The target is an HTH iclR-type domain-containing protein from Chloroflexota: MARKHRLQRLEKIYQAVVDHPGEHPGRLAQLLGEPRSQITRTLPALEEHGYLLSEDEKGRLWPFEKKSR

The starting binder is an antibody Fv, with heavy (HC) and light (LC) chains each numbered sequentially: VH: QVQLLESGGKLVKPGGSLRLSCAASGFTFREYDMIWIRQAPGKGLEWISYIYSVVDKTIYADSLMGRFTISRDNAKNSLYLQMNSLRTEDTAVYYCARRRIRLVRILGKKELSDHWGQGTLVTVSS VL: DIVMTQSPLSLPVTPGEPASISCRSSQSLVADNGNNLLEWYLQKPGQSPQLLIYLASNRFSGVPDRFSGSGSGTDFTLKISRVEAEDAGVYYCMQSDEFPWTFGGGTKVEIK

Folding the sequences together gives this model.
């Protein structure tokens, strides 16, 4: 149960980046109704679970590869 | 090894058009943003255009006044610059370069514009 | 547009001596994450530019440790602790904080 909720949070954050590429963690947090720190602290877990993102030199978050339509 | 090779530079008359190509090898081209930069003879460097790898977006220097179009073909590992309505001030060596997108911090490299091509000379003259 | 001002324009250097190149931007290059979005390039005679320093102070892979970048905000410096003959060329700073990306005017380093 706790693992299922954590995976759902990971997917929610990943999908927010896919839907809003090139956004700062603070803007993504605002869109999700989450604190900024919740986004930034979750980034390693996203990577560990295969939700690959990239971060540019300004700290904006991008999908690792182009979104398929 | 990482290679970028520009081609297509030649002498053209003012008002003419020219398409430059940049052939990429030695890396996964579709993962990188790409840029064009030019250098007029005896002058400094000027950024021209940027194309993203992960979104359908392109950015241009305002000085180009809508005359140039950057594009890419990931299947061919190629970057292009279509140049229209050429002017004498467009005379320059044109470079392509890759721009590395960083992965999330525990995976990623932080190197930016780390490889440039050798350049191709475009001369615009009557 | 962010204006990048380099000094000096020309820098003759005796081999083995230090060199220092200044780059000043017309506005701060600090991003929201605290990074300084400033890069240094070297263009050796007859070659394309090559990356030396990114994020103001990080050496690119393979760049000798005699090269160092420093500074923050609007004032940046590239230092070469002991210039070698192969360091001759034109040095450019570039900001990547906002489009259009802009370069400094260049500093020509000549070995005497």
């Amino acid at each position: 149960m706790a693992r299922k909720h954590r995976l759902q949070r990971l997917e929610k954050i990943y999908q927010a980046v896919v839907d809003h590429p090139g956004e700062h963690p603070g803007r993504l947090a605002q869109l999700l109704g989450e604190p900024r720190s919740q986004i930034t602290r979750t980034l390693p877990a996203l990577e560990e679970h295969g939700y690959l993102l990239s971060e540019d030199e300004k700290g904006r978050l991008w999908p690792f590869e182009k979104k398929s339509r | 090894q990482v290679q970028l090779l520009e081609s297509g530079g030649k002498l053209v008359k003012p008002g003419g058009s020219l398409r430059l190509s940049c052939a990429a090898s030695g890396f996964t081209f579709r993962e990188y943003d790409m840029i064009w930069i030019r250098q007029a003879p005896g002058k400094g460097l000027e950024w021209i255009s940027y194309i993203y790898s992960v979104v359908d977006k392109t950015i241009y220097a305002d000085s180009l006044m809508g005359r140039f179009t950057i594009s890419r073909d990931n299947a061919k590992n190629s970057l292009y610059l279509q140049m229209n309505s050429l002017r004498t001030e467009d005379t320059a060596v044109y470079y392509c370069a890759r721009r590395r997108i960083r992965l999330v911090r525990i995976l990623g490299k932080k190197e930016l514009s780390d490889h440039w091509g050798q350049g191709t000379l475009v001369t615009v003259s009557s | 547009d962010i204006v990048m001002t380099q000094s000096p324009l020309s820098l003759p250097v005796t081999p083995g001596e230090p060199a220092s190149i200044s780059c000043r931007s017309s506005q701060s290059l600090v991003a929201d994450n605290g990074n300084n979005l400033l890069e240094w390039y070297l263009q050796k005679p007859g070659q394309s530019p090559q990356l030396l320093i990114y994020l103001a102070s990080n050496r690119f892979s393979g760049v000798p440790d005699r090269f160092s970048g420093s500074g923050s905000g609007t004032d940046f410096t590239l230092k070469i602790s002991r210039v070698e003959a192969e360091d001759a060329g034109v040095y450019y700073c570039m900001q990547s904080d906002e489009f259009p990306w802009t370069f400094g005017g260049g500093t020509k380093v000549e070995i005497k």

All structures and binding outcomes here are computed predictions, not measurements.

## Variant 1: Two heavy-chain loops

The HC S53I, D56E and V104Y variant shows reduced predicted binding. In the starting design, HC D56 forms a salt bridge with target K66, which HC S53 grazes, while HC V104 brushes target E47, L53 and S54. Glutamate keeps the charge but reaches farther, and the other mutations add bulk. Either could spoil the fit, but the variant has no reliable pose to inspect. The starting design remains the incumbent.

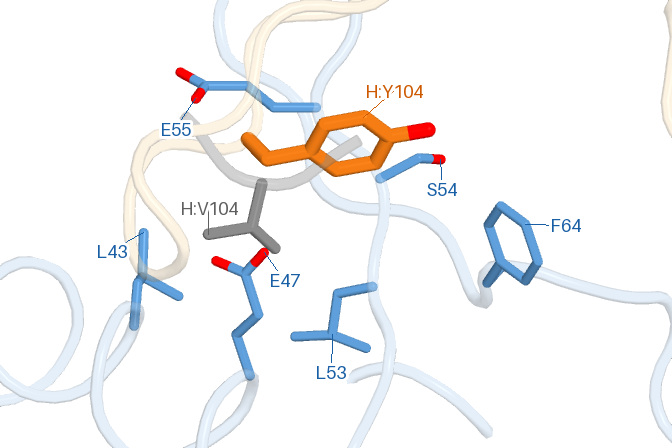
HC V104Y laid onto the earlier pose near target E47, L53 and S54, with the old side chain gray, the new one orange and target residues blue. The close-ups each come from a single predicted structure, whose polar contacts are dashed; only those that persist from model to model count as bonds in the text.

## Variant 2: An aromatic in CDR-L1

Taken together, HC E31T, HC I101L and LC N33F appear to disfavor binding in the prediction. The two HC residues had little or no contact, whereas LC N33 hydrogen-bonded to the backbone of target E57 and rested against K58 and G59. Phenylalanine's side chain cannot make that bond, so it is the natural suspect, though the new binding geometry is uncertain.

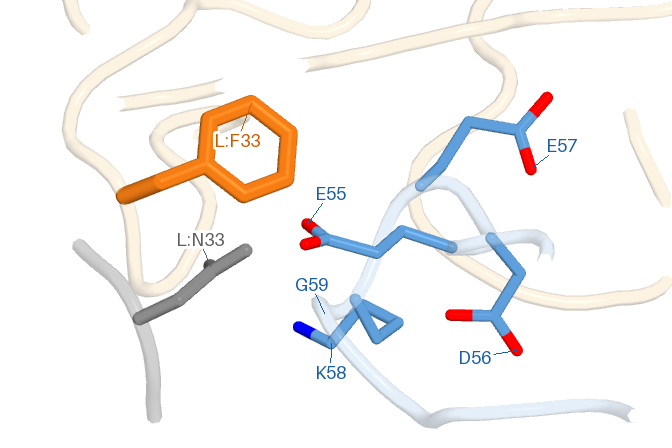
LC N33F beside target E57, K58 and G59.

## Variant 3: Both CDR3 loops

Applied to the incumbent, HC L103Y with LC E98V and W101N is predicted to be about binding-neutral. HC 103 goes from glancing contact to a backbone-to-backbone hydrogen bond with target E55, which does not use the tyrosine ring. LC 98 still only skims target K58, and LC 101 still has no steady contact. These mutations are not kept.

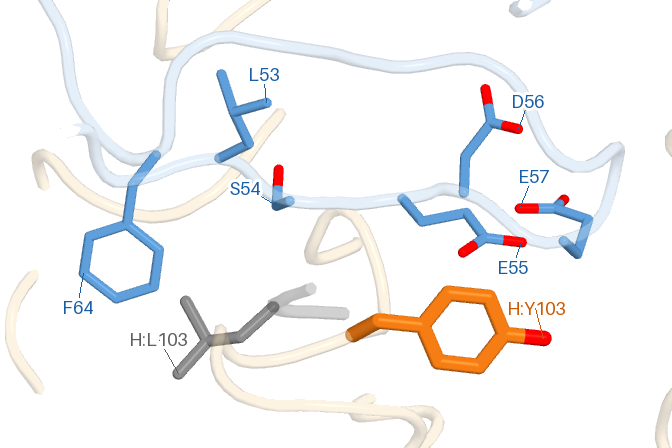
HC L103Y alongside target L53, S54 and E55.

## Variant 4: A histidine and two lysines

For the HC R102H, HC I106K and LC N35K variant, the predicted affinity declines. HC R102 lay against target E55 and D56, HC I106 against target P44 and E47, and LC N35 hydrogen-bonded to the target's E57 backbone. No dependable pose emerges, but lysines near an acidic surface may be a poor trade for that packing and bond.

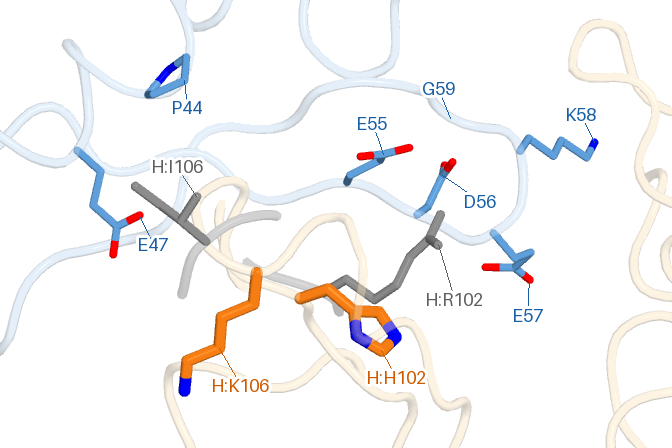
HC R102H and I106K with target P44, E47, E55 and D56.

## Variant 5: An acid in CDR-L1

The binder receives HC S53Q, LC N33E and LC S96G, and the computed outcome is a decline in binding. Both serines touched the target only lightly. Glutamate at LC 33 removes a hydrogen-bond donor and brings negative charge near target E57, a plausible cost, although the variant cannot be placed with confidence.

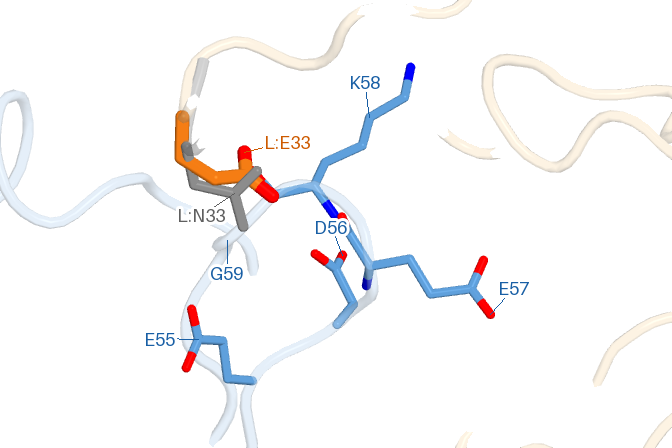
LC N33E near target E57, K58 and G59.

## Variant 6: Amide side chains

Swap in HC L107N, LC N33Q and LC D97Q, and the antibody ends up a weaker predicted binder. HC L107 offered hydrophobic contact to target L52, which asparagine is poorly suited to replace. LC D97 made a backbone hydrogen bond to target K58. At LC 33, glutamine preserves the amide but may overshoot the target's E57 backbone. The new contacts are unresolved, and the starting design stays.

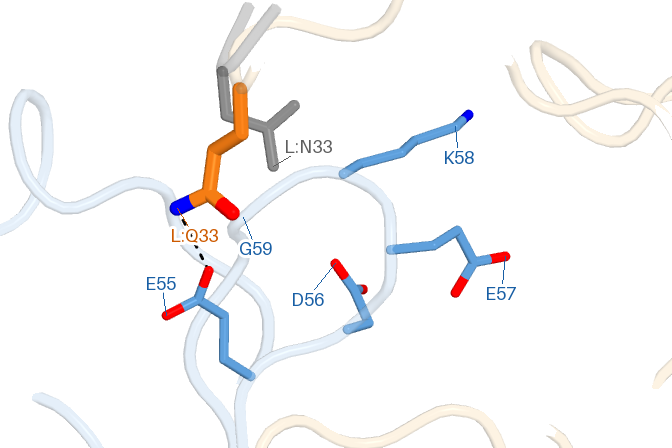
LC N33Q next to target E57, K58 and G59.

## Variant 7: Tyrosines in CDR-H3

The HC R105Y, HC K110Y and LC S96N variant shows improved predicted binding and becomes the incumbent. HC R105 only grazed target E55. The tyrosine lies against target helix residues L43, P44 and E47 as well as strand residue E55, making a backbone hydrogen bond to E47 and a hydrogen bond to E55. A broad ring with a polar tip suits this mixed surface.

Target E57 also gains partners. HC Y110 packs against it where lysine had no steady contact, and LC N96 hydrogen-bonds to it where serine hardly reached. Elsewhere, HC L103 settles against target E55, LC D32 loses target H24, and HC E31 comes close to the like-charged target E65. The gains appear to outweigh the costs, though no single mutation can take the credit.

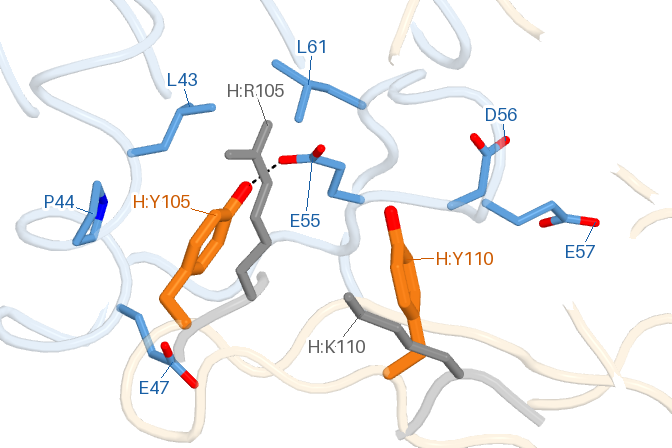
HC R105Y and K110Y with target L43, P44, E47, E55 and E57.

## Variant 8: A leucine and two basic residues

As a group, HC V55L, R99K and Y110R are predicted to strongly disfavor binding. HC V55 fitted against target P21 and W62, while HC R99 formed a salt bridge with target E57 and HC Y110 packed against it. There is no trustworthy new pose, but the result suggests that shape matters: leucine is larger than valine, and positive charge alone may not satisfy target E57.

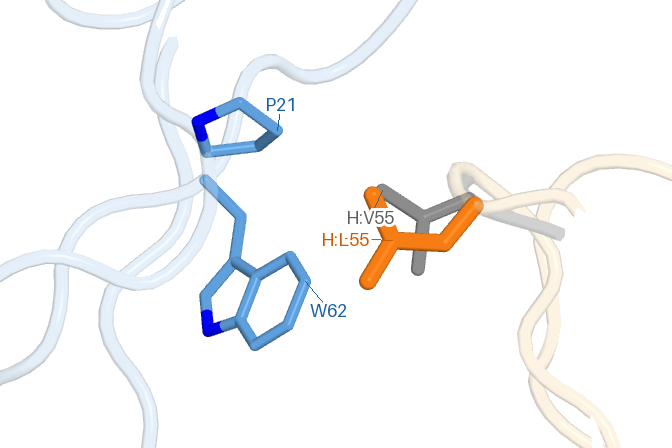
HC V55L beside target P21 and W62.

## Variant 9: Tryptophan at HC 105

Applied to the incumbent, HC Y52L, HC Y105W and LC N33D sharply reduce modelled binding. Leucine removes the ring that met target W62. Tryptophan is bulkier than HC Y105 and has no hydroxyl to offer target E55, and aspartate cannot donate LC N33's hydrogen bond to the target's E57 backbone. With the pose unsettled, any of these could be responsible.

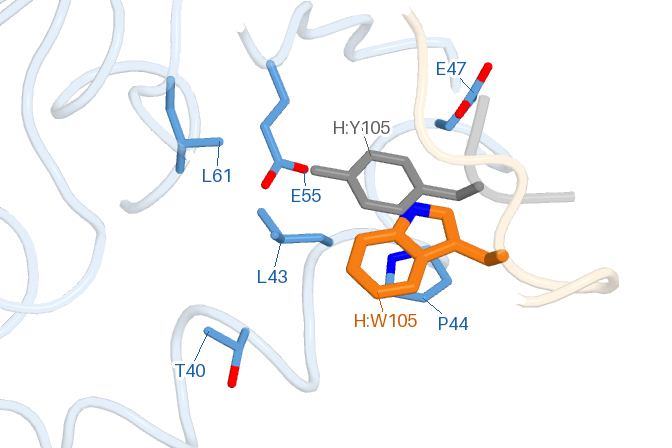
HC Y105W among target L43, P44, E47 and E55.

## Variant 10: Proline in CDR-H2

For the HC V54P, R102F and I106E variant, the computed affinity declines steeply. In the incumbent, HC V54 contacts target W62 and E65, HC R102 now leans on target F64, and HC I106 brushes target E47. Proline may distort its loop and glutamate may repel target E47, though no clear pose confirms either idea.

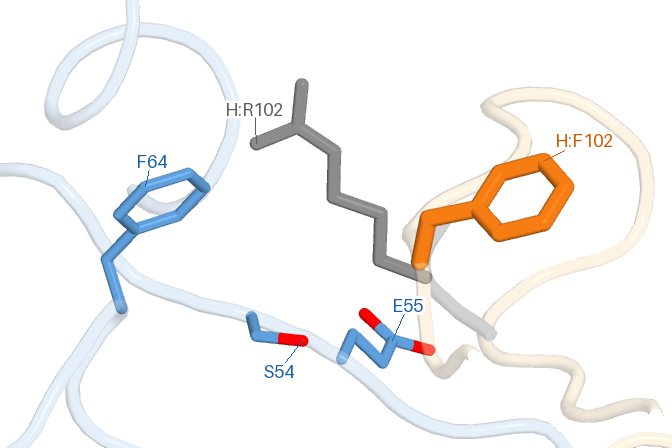
HC R102F laid onto the earlier pose near target S54, E55 and F64.

## Variant 11: An amide at HC 56

The binder takes on HC V54I, D56N and R102G, and the predicted outcome is a large decline in binding. Asparagine gives up the charge that paired with target K66, glycine removes the side chain that met target F64, and isoleucine adds bulk beside target W62. These are possible causes only, since the complex is poorly defined.

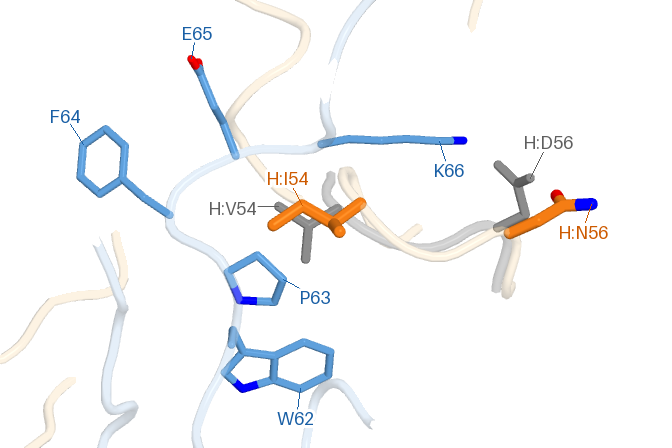
HC V54I and D56N overlaid on the earlier pose by target W62, E65 and K66.

## Variant 12: CDR-H1 and CDR-H2

Swap in HC E31T, Y52L and D56G, and the antibody is expected to bind far more weakly. Threonine should ease repulsion from target E65. Any such benefit seems swamped by losing both the ring against target W62 and the salt bridge to K66, although the new arrangement is uncertain.

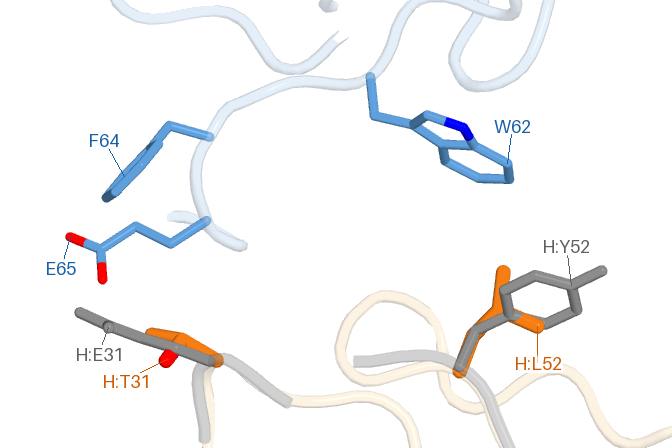
HC E31T and Y52L placed on the earlier pose with target W62, F64 and E65.

## Variant 13: Replacing two tyrosines

The HC Y52D, V55L and Y105V variant shows greatly reduced predicted binding. Aspartate puts a charge where a ring met target W62, and leucine enlarges the residue beside target P21. Valine is probably too short to span target L43 and E55 as HC Y105 does. No convincing pose results, and variant 7 remains the incumbent.

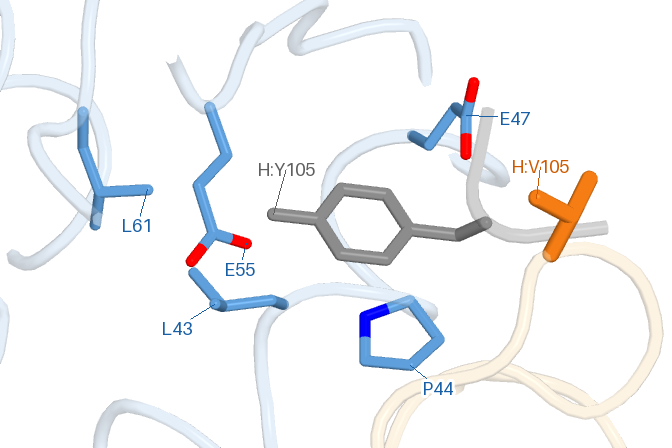
HC Y105V with target L43, P44, E47 and E55.

## Variant 14: Along CDR-H3

Taken together, HC V104I, I106L and D114T appear to strongly favor binding in the prediction, and all are carried forward. HC L106 makes a backbone hydrogen bond to target E47, which isoleucine only brushed. HC 104 still just grazes that glutamate, and HC 114 has no steady contact before or after. Meanwhile, LC L55 gains contact with target E57.

These modest changes do not fully explain so large a gain. The loop may sit better as a whole, but that is an inference.

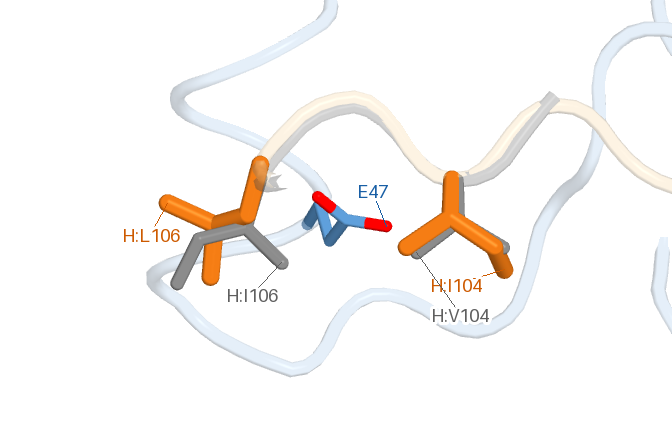
HC I106L and V104I near target E47.

## Variant 15: Two glycines and a leucine

Applied to the new incumbent, HC S53G, HC I101L and LC N96G strongly disfavor predicted binding. HC 53 loses its faint touch on target K66, while HC 101 packs against target E57 as either isoleucine or leucine. Glycine at LC 96 gives up the hydrogen bond to target E57, which also loses its salt bridge with HC R99 and its packing with HC Y110 and LC L55. These contacts may depend on one another. The mutations are dropped.

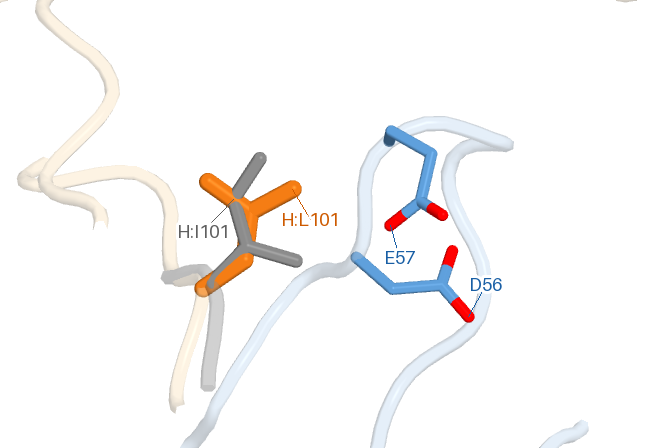
HC I101L beside target D56 and E57.

## What this target wants

The best design is variant 14, carrying HC V104I, R105Y, I106L, K110Y and D114T plus LC S96N. It is predicted to bind far better than the start, with moderate confidence in the interface.

Its sequence is: VH: QVQLLESGGKLVKPGGSLRLSCAASGFTFREYDMIWIRQAPGKGLEWISYIYSVVDKTIYADSLMGRFTISRDNAKNSLYLQMNSLRTEDTAVYYCARRRIRLIYLLGKYELSTHWGQGTLVTVSS VL: DIVMTQSPLSLPVTPGEPASISCRSSQSLVADNGNNLLEWYLQKPGQSPQLLIYLASNRFSGVPDRFSGSGSGTDFTLKISRVEAEDAGVYYCMQNDEFPWTFGGGTKVEIK

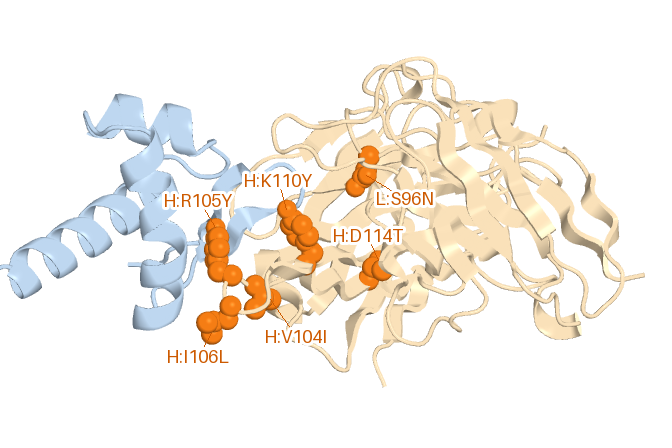
The final complex, with the target pale blue, the binder pale orange and side chains that differ from the start as orange spheres.

The predictions favor surrounding the target's E57–K58 loop. Target E57 takes a salt bridge from HC R99, a hydrogen bond from LC N96, and packing from HC I101, HC Y110, LC L37 and LC L55. The short amides of LC N33 and N35 hold its backbone, while LC D97 makes a backbone hydrogen bond to target K58.

They also favor a tyrosine at HC 105 bridging the target's helix and E55, flanked by aliphatic residues, with HC L103 and L106 making backbone bonds to target E55 and E47. Around target W62, they favor the aromatic HC Y52 and compact HC V54 and V55. Nearby, HC D56 pairs with target K66 and HC R30 with target E65.

The predictions discourage replacing LC N33 or HC Y52, V54, V55, D56, R102 or Y105, putting a charge at HC 106, or trimming LC 96 to glycine. Even conservative swaps appear among the losing variants. Because mutations always came in groups, these warnings reflect recurring patterns rather than isolated effects.